The starting design was a 122-residue nanobody (VHH) that sat with its CDR2 and CDR3 loops against a largely helical patch of its target, a nuclear transport factor 2 family protein from Acidobacteriaceae.

Target sequence: MVPSNLAANWIASWNSHDLDRVLAFYTDDFEMSSPHIVNIMGEPSGTLYGKPAIRAYWERAMGLFPGLHFTLETVYTGANSVVICYTNQAGRRCGEILFFNDEGKCFRSAGHYE

Starting nanobody: QVQLQESGGGLVQAGGSLRLSCAASGRTSSLSAMGWFRQAPGKEREFVAAVFLNSGVTYNADSVKGRFTISRDNAKNTVSLQMNSLKPEDTAVYYCAANTGLELLERDFEYWGQGTQVTVSS

Predicted complex (target, then binder):
Amino acid sequence: MVPSNLAANWIASWNSHDLDRVLAFYTDDFEMSSPHIVNIMGEPSGTLYGKPAIRAYWERAMGLFPGLHFTLETVYTGANSVVICYTNQAGRRCGEILFFNDEGKCFRSAGHYE
Amino acid sequence: QVQLQESGGGLVQAGGSLRLSCAASGRTSSLSAMGWFRQAPGKEREFVAAVFLNSGVTYNADSVKGRFTISRDNAKNTVSLQMNSLKPEDTAVYYCAANTGLELLERDFEYWGQGTQVTVSS
Repeated sequence: MVPSNLAANWIASWNSHDLDRVLAFYTDDFEMSSPHIVNIMGEPSGTLYGKPAIRAYWERAMGLFPGLHFTLETVYTGANSVVICYTNQAGRRCGEILFFNDEGKCFRSAGHYE
Repeated sequence: QVQLQESGGGLVQAGGSLRLSCAASGRTSSLSAMGWFRQAPGKEREFVAAVFLNSGVTYNADSVKGRFTISRDNAKNTVSLQMNSLKPEDTAVYYCAANTGLELLERDFEYWGQGTQVTVSS
């Protein structure tokens, strides 16, 4: 069962700019997909695997957008997933789906943008 | 705070080529993508091509794929549009545009040039 405060903690971790806090939500080999991975990293699949590669992507993104700040709007709960709906620092609506294993860690996620 | 200046427009016969250039000046370190839109008489302005300045990833509208190539020169803060196999329907004012984000819709571009006329005759 996903904790009721998970989305708020996820948002707070991003807003801290501390990637160790963000990465603590995830398995070591998790998958992350985003159109921003194509645009920032040049990876045509838009998908990265594992904490080293995804940390590198997130570090570059935070360097490009040092004012990063997410405002939580709503959360949709799935069977073993959540969709976190938020607004970024530029006012763009965003959604992040996170899929969880039996230990409560995210093994797959994807970013979505309006 | 960012100014864009286009050059290279003009009159060309169908089947010919032109190369447009756009120089960015001012606070250019915040720019994420640069590209081109065009507006033909009586039509809405439409996306042509763009490049993400850090990764070099490019996008082209379907109507120009295989004919137009966008390229960047980050040392000079310029982008260029090589337009080959030009057709009369490519006649338009071409606008350079730049943004600070990761999306390429017209509304996502904060900075615009004055436009340069490209006319393709039969």

All structures and outcomes here are computed predictions, and none has been checked at the bench. Residues are numbered sequentially along each chain, not by an antibody scheme.

Much of the interface gathered around target N39. From the binder's CDR2, F52 rested against it, Y59 hydrogen-bonded to it and S55 hydrogen-bonded to its backbone, while V57 lay against target V38. In CDR3, L102 made a backbone hydrogen bond to the same N39 and nestled among target H36, I40 and F65. Binder E103 hydrogen-bonded to target H36 and leaned on target R92, which formed a salt bridge with binder D108. Each variant was made from the incumbent, the best design at that point.

The first variant, E103D in CDR3, was expected to hurt. Aspartate kept the charge of the glutamate that had reached target H36 and R92, but was one methylene shorter. The variant could not be placed reliably on the target, so there were no new contacts to explain the result.

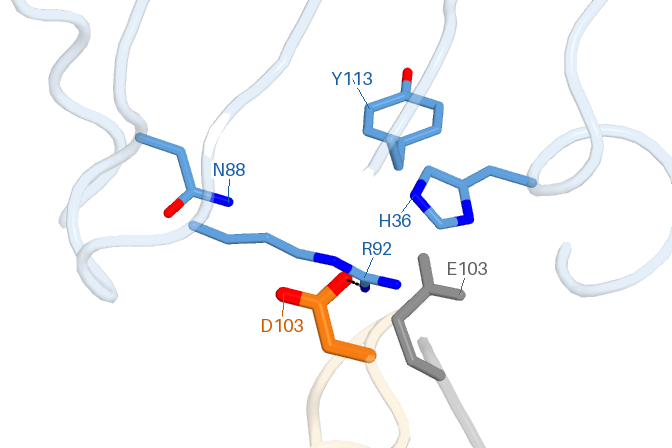
E103D near target H36, R92 and Y113, with the old side chain in gray, the new one in orange and target residues in blue. These views use one predicted model apiece and draw its polar contacts as dashes; the description keeps to bonds found in a majority of the models.

L102S, also in CDR3, was likewise expected to hurt. Leucine had supplied a nonpolar surface for target H36, I40 and F65, and with serine the binding mode became uncertain. A small polar side chain probably could not cover this mostly hydrophobic patch.

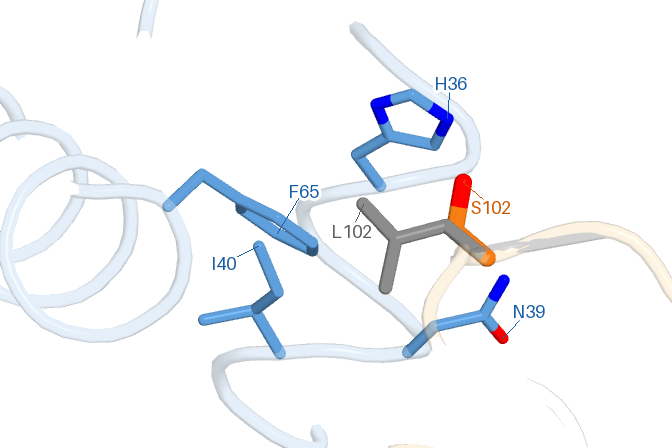
L102S laid onto the earlier design's pose, with target H36, N39, I40 and F65.

Combining L102F with E103D was expected to hurt as well. No dependable arrangement replaced the old contacts with target H36, N39, I40, F65 and R92. Phenylalanine is hydrophobic, but its broad, rigid ring may have fitted less well than leucine. Since E103D alone had already been unfavorable in this background, the ring could not be singled out.

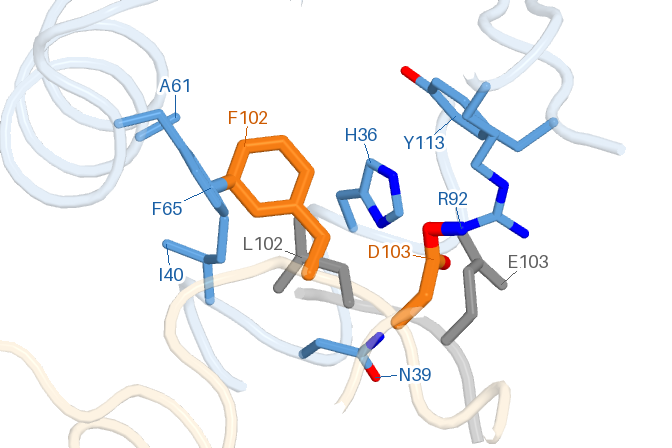
L102F and E103D among target H36, N39, I40, F65 and R92.

In CDR2, F52Q was expected to hurt. The phenylalanine ring had lain against target N39, and the glutamine variant found no well-defined position. Although glutamine can hydrogen-bond to asparagine, a flat aromatic face may have mattered more beside a residue that already had polar partners.

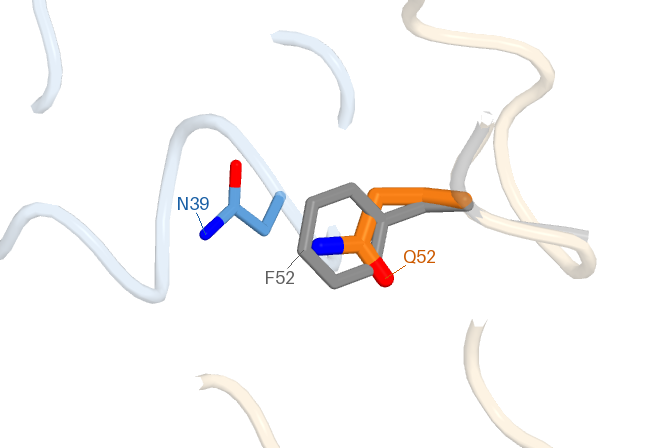
F52Q overlaid on the earlier design's pose, beside target N39.

The pair F52H and T100W was also expected to hurt, leaving the starting design as the incumbent. It put a smaller, more polar ring where F52 had met target N39, and a bulky indole where T100, in CDR3, had only grazed target F65. The modelled complex was unreliable, and either mutation could have been responsible.

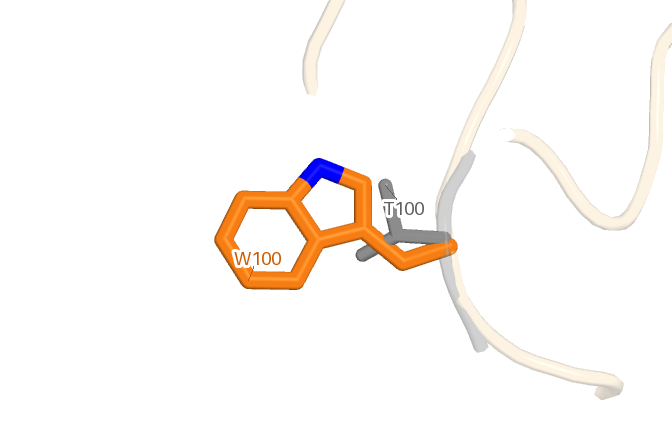
T100W laid onto the earlier design's pose, with no target residue near enough to be drawn.

N54M in CDR2 was expected to help, and this variant became the incumbent. Asparagine had only brushed target L64, whereas methionine lay against both L64 and R60 in a helical stretch of the target. Its longer, flexible, nonpolar side chain plausibly suited the leucine and the aliphatic stem of the arginine.

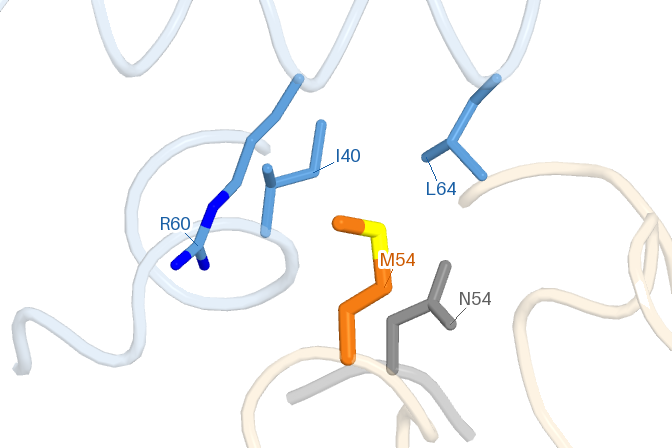
N54M with target I40, R60 and L64.

With M54 carried forward, S55N was expected to hurt badly. Serine had hydrogen-bonded to the backbone of target N39, and the asparagine variant had no trustworthy placement. A backbone partner has little freedom to adjust, so the bond may have depended on the short reach of the serine hydroxyl.

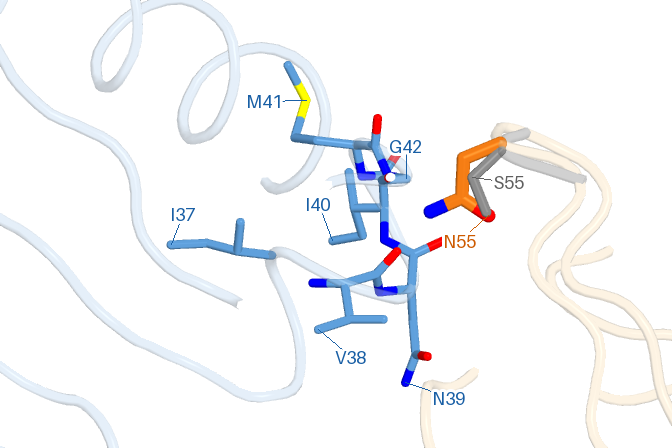
S55N set on the earlier design's pose, alongside target I37 through G42.

S55R, at the same position, was also expected to hurt severely. It removed the hydroxyl that had bonded to the backbone of target N39, and again the nanobody's position was left in doubt. Two larger polar residues faring so poorly suggested that size and geometry counted here, beyond the mere ability to hydrogen-bond.

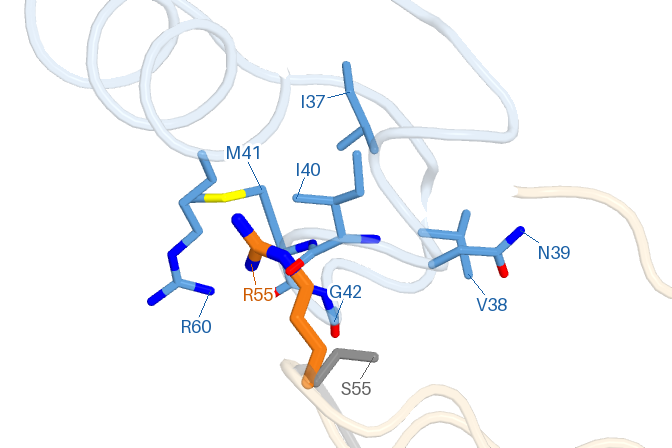
S55R overlaid on the earlier design's pose, with target I37 through G42 and R60.

Together, Y59K in CDR2 and D108W in CDR3 were expected to hurt a great deal. They replaced the side chains behind a hydrogen bond to target N39 and the salt bridge to target R92, and no credible complex emerged. Lysine lacks tyrosine's rigidly held hydroxyl and tryptophan has no negative charge, so either or both could have contributed.

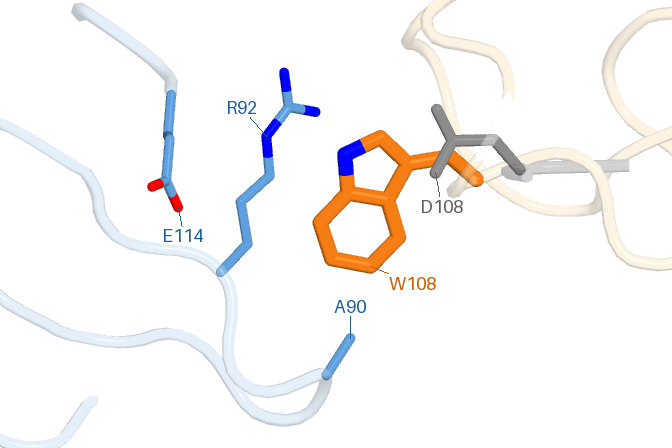
D108W near target A90, R92 and E114.

The CDR3 mutation G101I was expected to hurt. Glycine had made only glancing contact with target F65, and the isoleucine variant could not be positioned with confidence. A branched side chain may have crowded the site or restricted the loop just before binder L102.

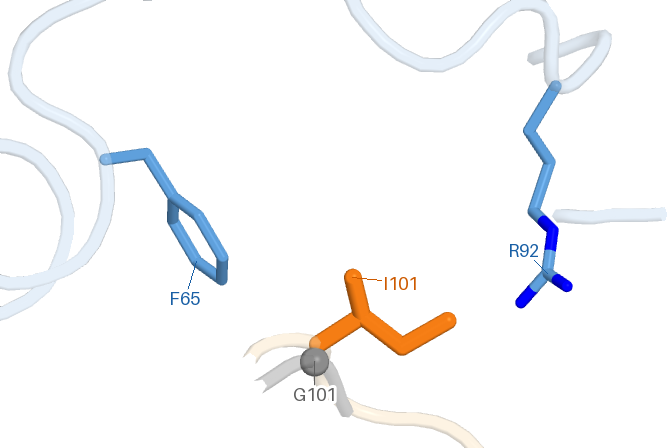
G101I with target F65 and R92.

In CDR1, S30R with L31I was expected to help, and both joined M54 in the incumbent. Neither original residue had held a steady contact with the target. Afterwards R30 rested against target P66, while I31 still had no lasting partner. Arginine's reach may have extended the interface to this target loop, but the mutations were not tried separately, and an indirect contribution from I31 remained possible.

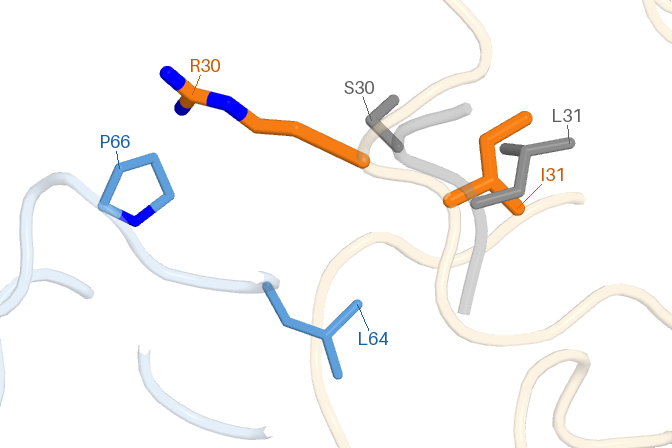
S30R and L31I near target L64 and P66.

F52D with V57F was expected to hurt considerably. The old side chains had lain against target N39 and V38, respectively, and the variant's binding mode was unresolved. Trading a ring for a carboxylate may have cost packing and brought an unpaired charge to the interface, while phenylalanine may have been too bulky at position 57. Their effects could not be separated.

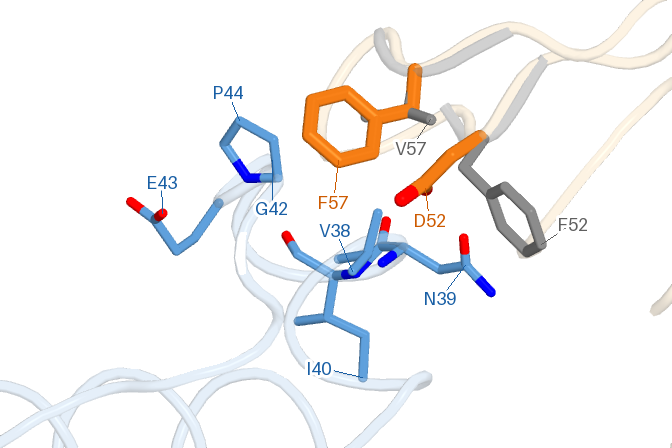
F52D and V57F laid onto the earlier design's pose, with target residues including V38, N39 and G42.

E103D, now made on the incumbent carrying R30, I31 and M54, was expected to help greatly, and it was kept. Like glutamate, aspartate hydrogen-bonded to target H36, but it also pressed against that residue and turned the simple contact with target R92 into a salt bridge. Binder L105 came to rest against R92 as well. The shorter side chain may have held its carboxylate in a better place between histidine and arginine. The same mutation had been unfavorable in the starting design, so its value depended on the background. Perhaps the intervening mutations steadied the nanobody enough for it to pay off.

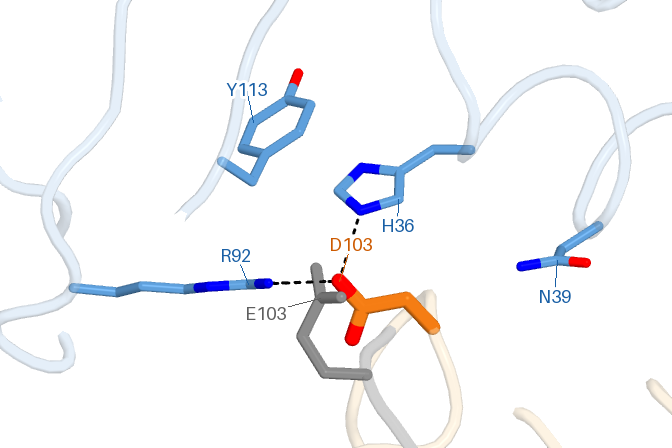
E103D with target H36, N39, R92 and Y113.

On this new incumbent, V57K was expected to hurt sharply. By now valine only skimmed target V38, N39 and G42, and lysine kept faint contact with V38 and N39. So small a change in contacts did not explain so large an effect, though placing a charge there without a partner may have been costly.

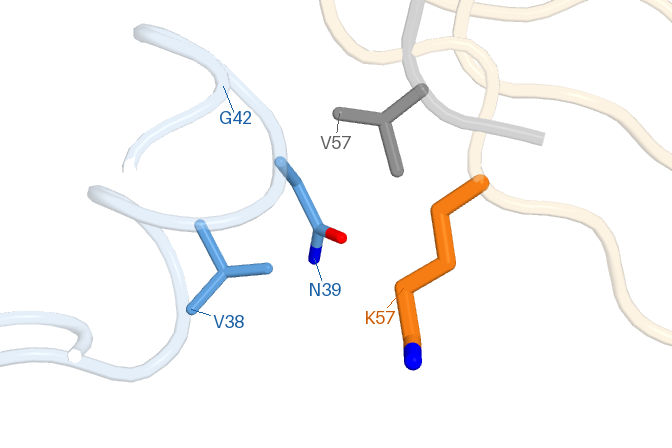
V57K beside target V38, N39 and G42.

Pairing V57L with L105A was expected to hurt substantially too. Leucine added bulk where valine had lightly met target V38, N39 and G42, and alanine removed most of the side chain that had leaned on target R92. Crowding or lost packing might have been the cause, but the predicted complex was too uncertain to tell.

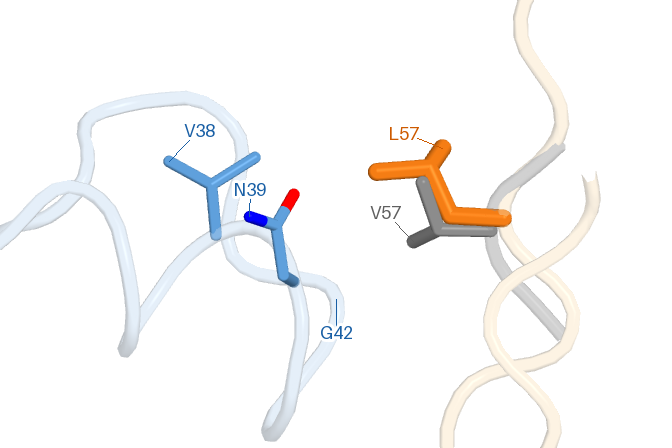
V57L near target V38, N39 and G42.

S32T in CDR1 with G101K in CDR3 was expected to hurt heavily, and the incumbent stood. T32 sat more firmly against target L64 than serine had, and K101 brushed target A90 in addition to F65. Elsewhere, however, binder D103 lost its hydrogen bond and packing with target H36, and binder L105 lost its contact with target R92. Lysine may have disturbed CDR3, although its effect was not isolated. The local gains apparently did not make up for those losses.

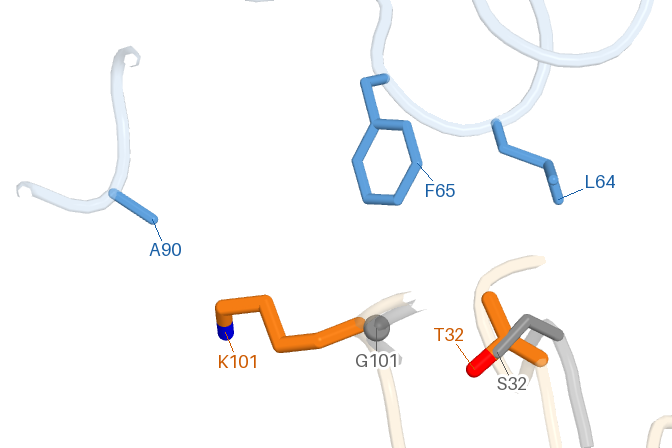
S32T and G101K with target L64, F65 and A90.

The best design overall carried S30R, L31I, N54M and E103D. Together these were expected to help greatly relative to the start, and the interface was predicted with confidence.

Final nanobody: QVQLQESGGGLVQAGGSLRLSCAASGRTSRISAMGWFRQAPGKEREFVAAVFLMSGVTYNADSVKGRFTISRDNAKNTVSLQMNSLKPEDTAVYYCAANTGLDLLERDFEYWGQGTQVTVSS

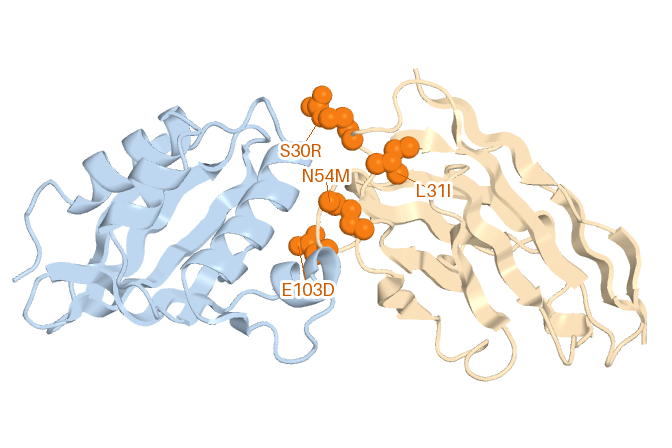
The whole final complex, with the target in pale blue, the binder in pale orange and the side chains that differ from the start as orange spheres.

The predictions favored a binder that surrounded target N39 with an aromatic ring at position 52, a small hydroxyl at 55 and a tyrosine at 59, the last changed only as part of a pair. Leucine at 102 added a backbone hydrogen bond and covered target H36, I40 and F65. Around that core, they favored a flexible nonpolar residue at 54 against target R60 and L64, and R30, introduced with I31, reaching target P66. With those in place, a short acidic residue at 103 suited target H36 and R92, supported by binder L105. The original salt bridge from binder D108 was not among the final contacts, and binder R107 lay close to the like-charged target R92, a possible liability that went untested.

The changes to avoid, by these predictions, were polar replacements for binder F52 or L102, larger residues at 55, lysine at 57 and isoleucine at 101. Every other variant that enlarged position 57 or 101 also fared poorly, though always alongside a second mutation, so valine and glycine remained the preferred choices despite their light contact with the target.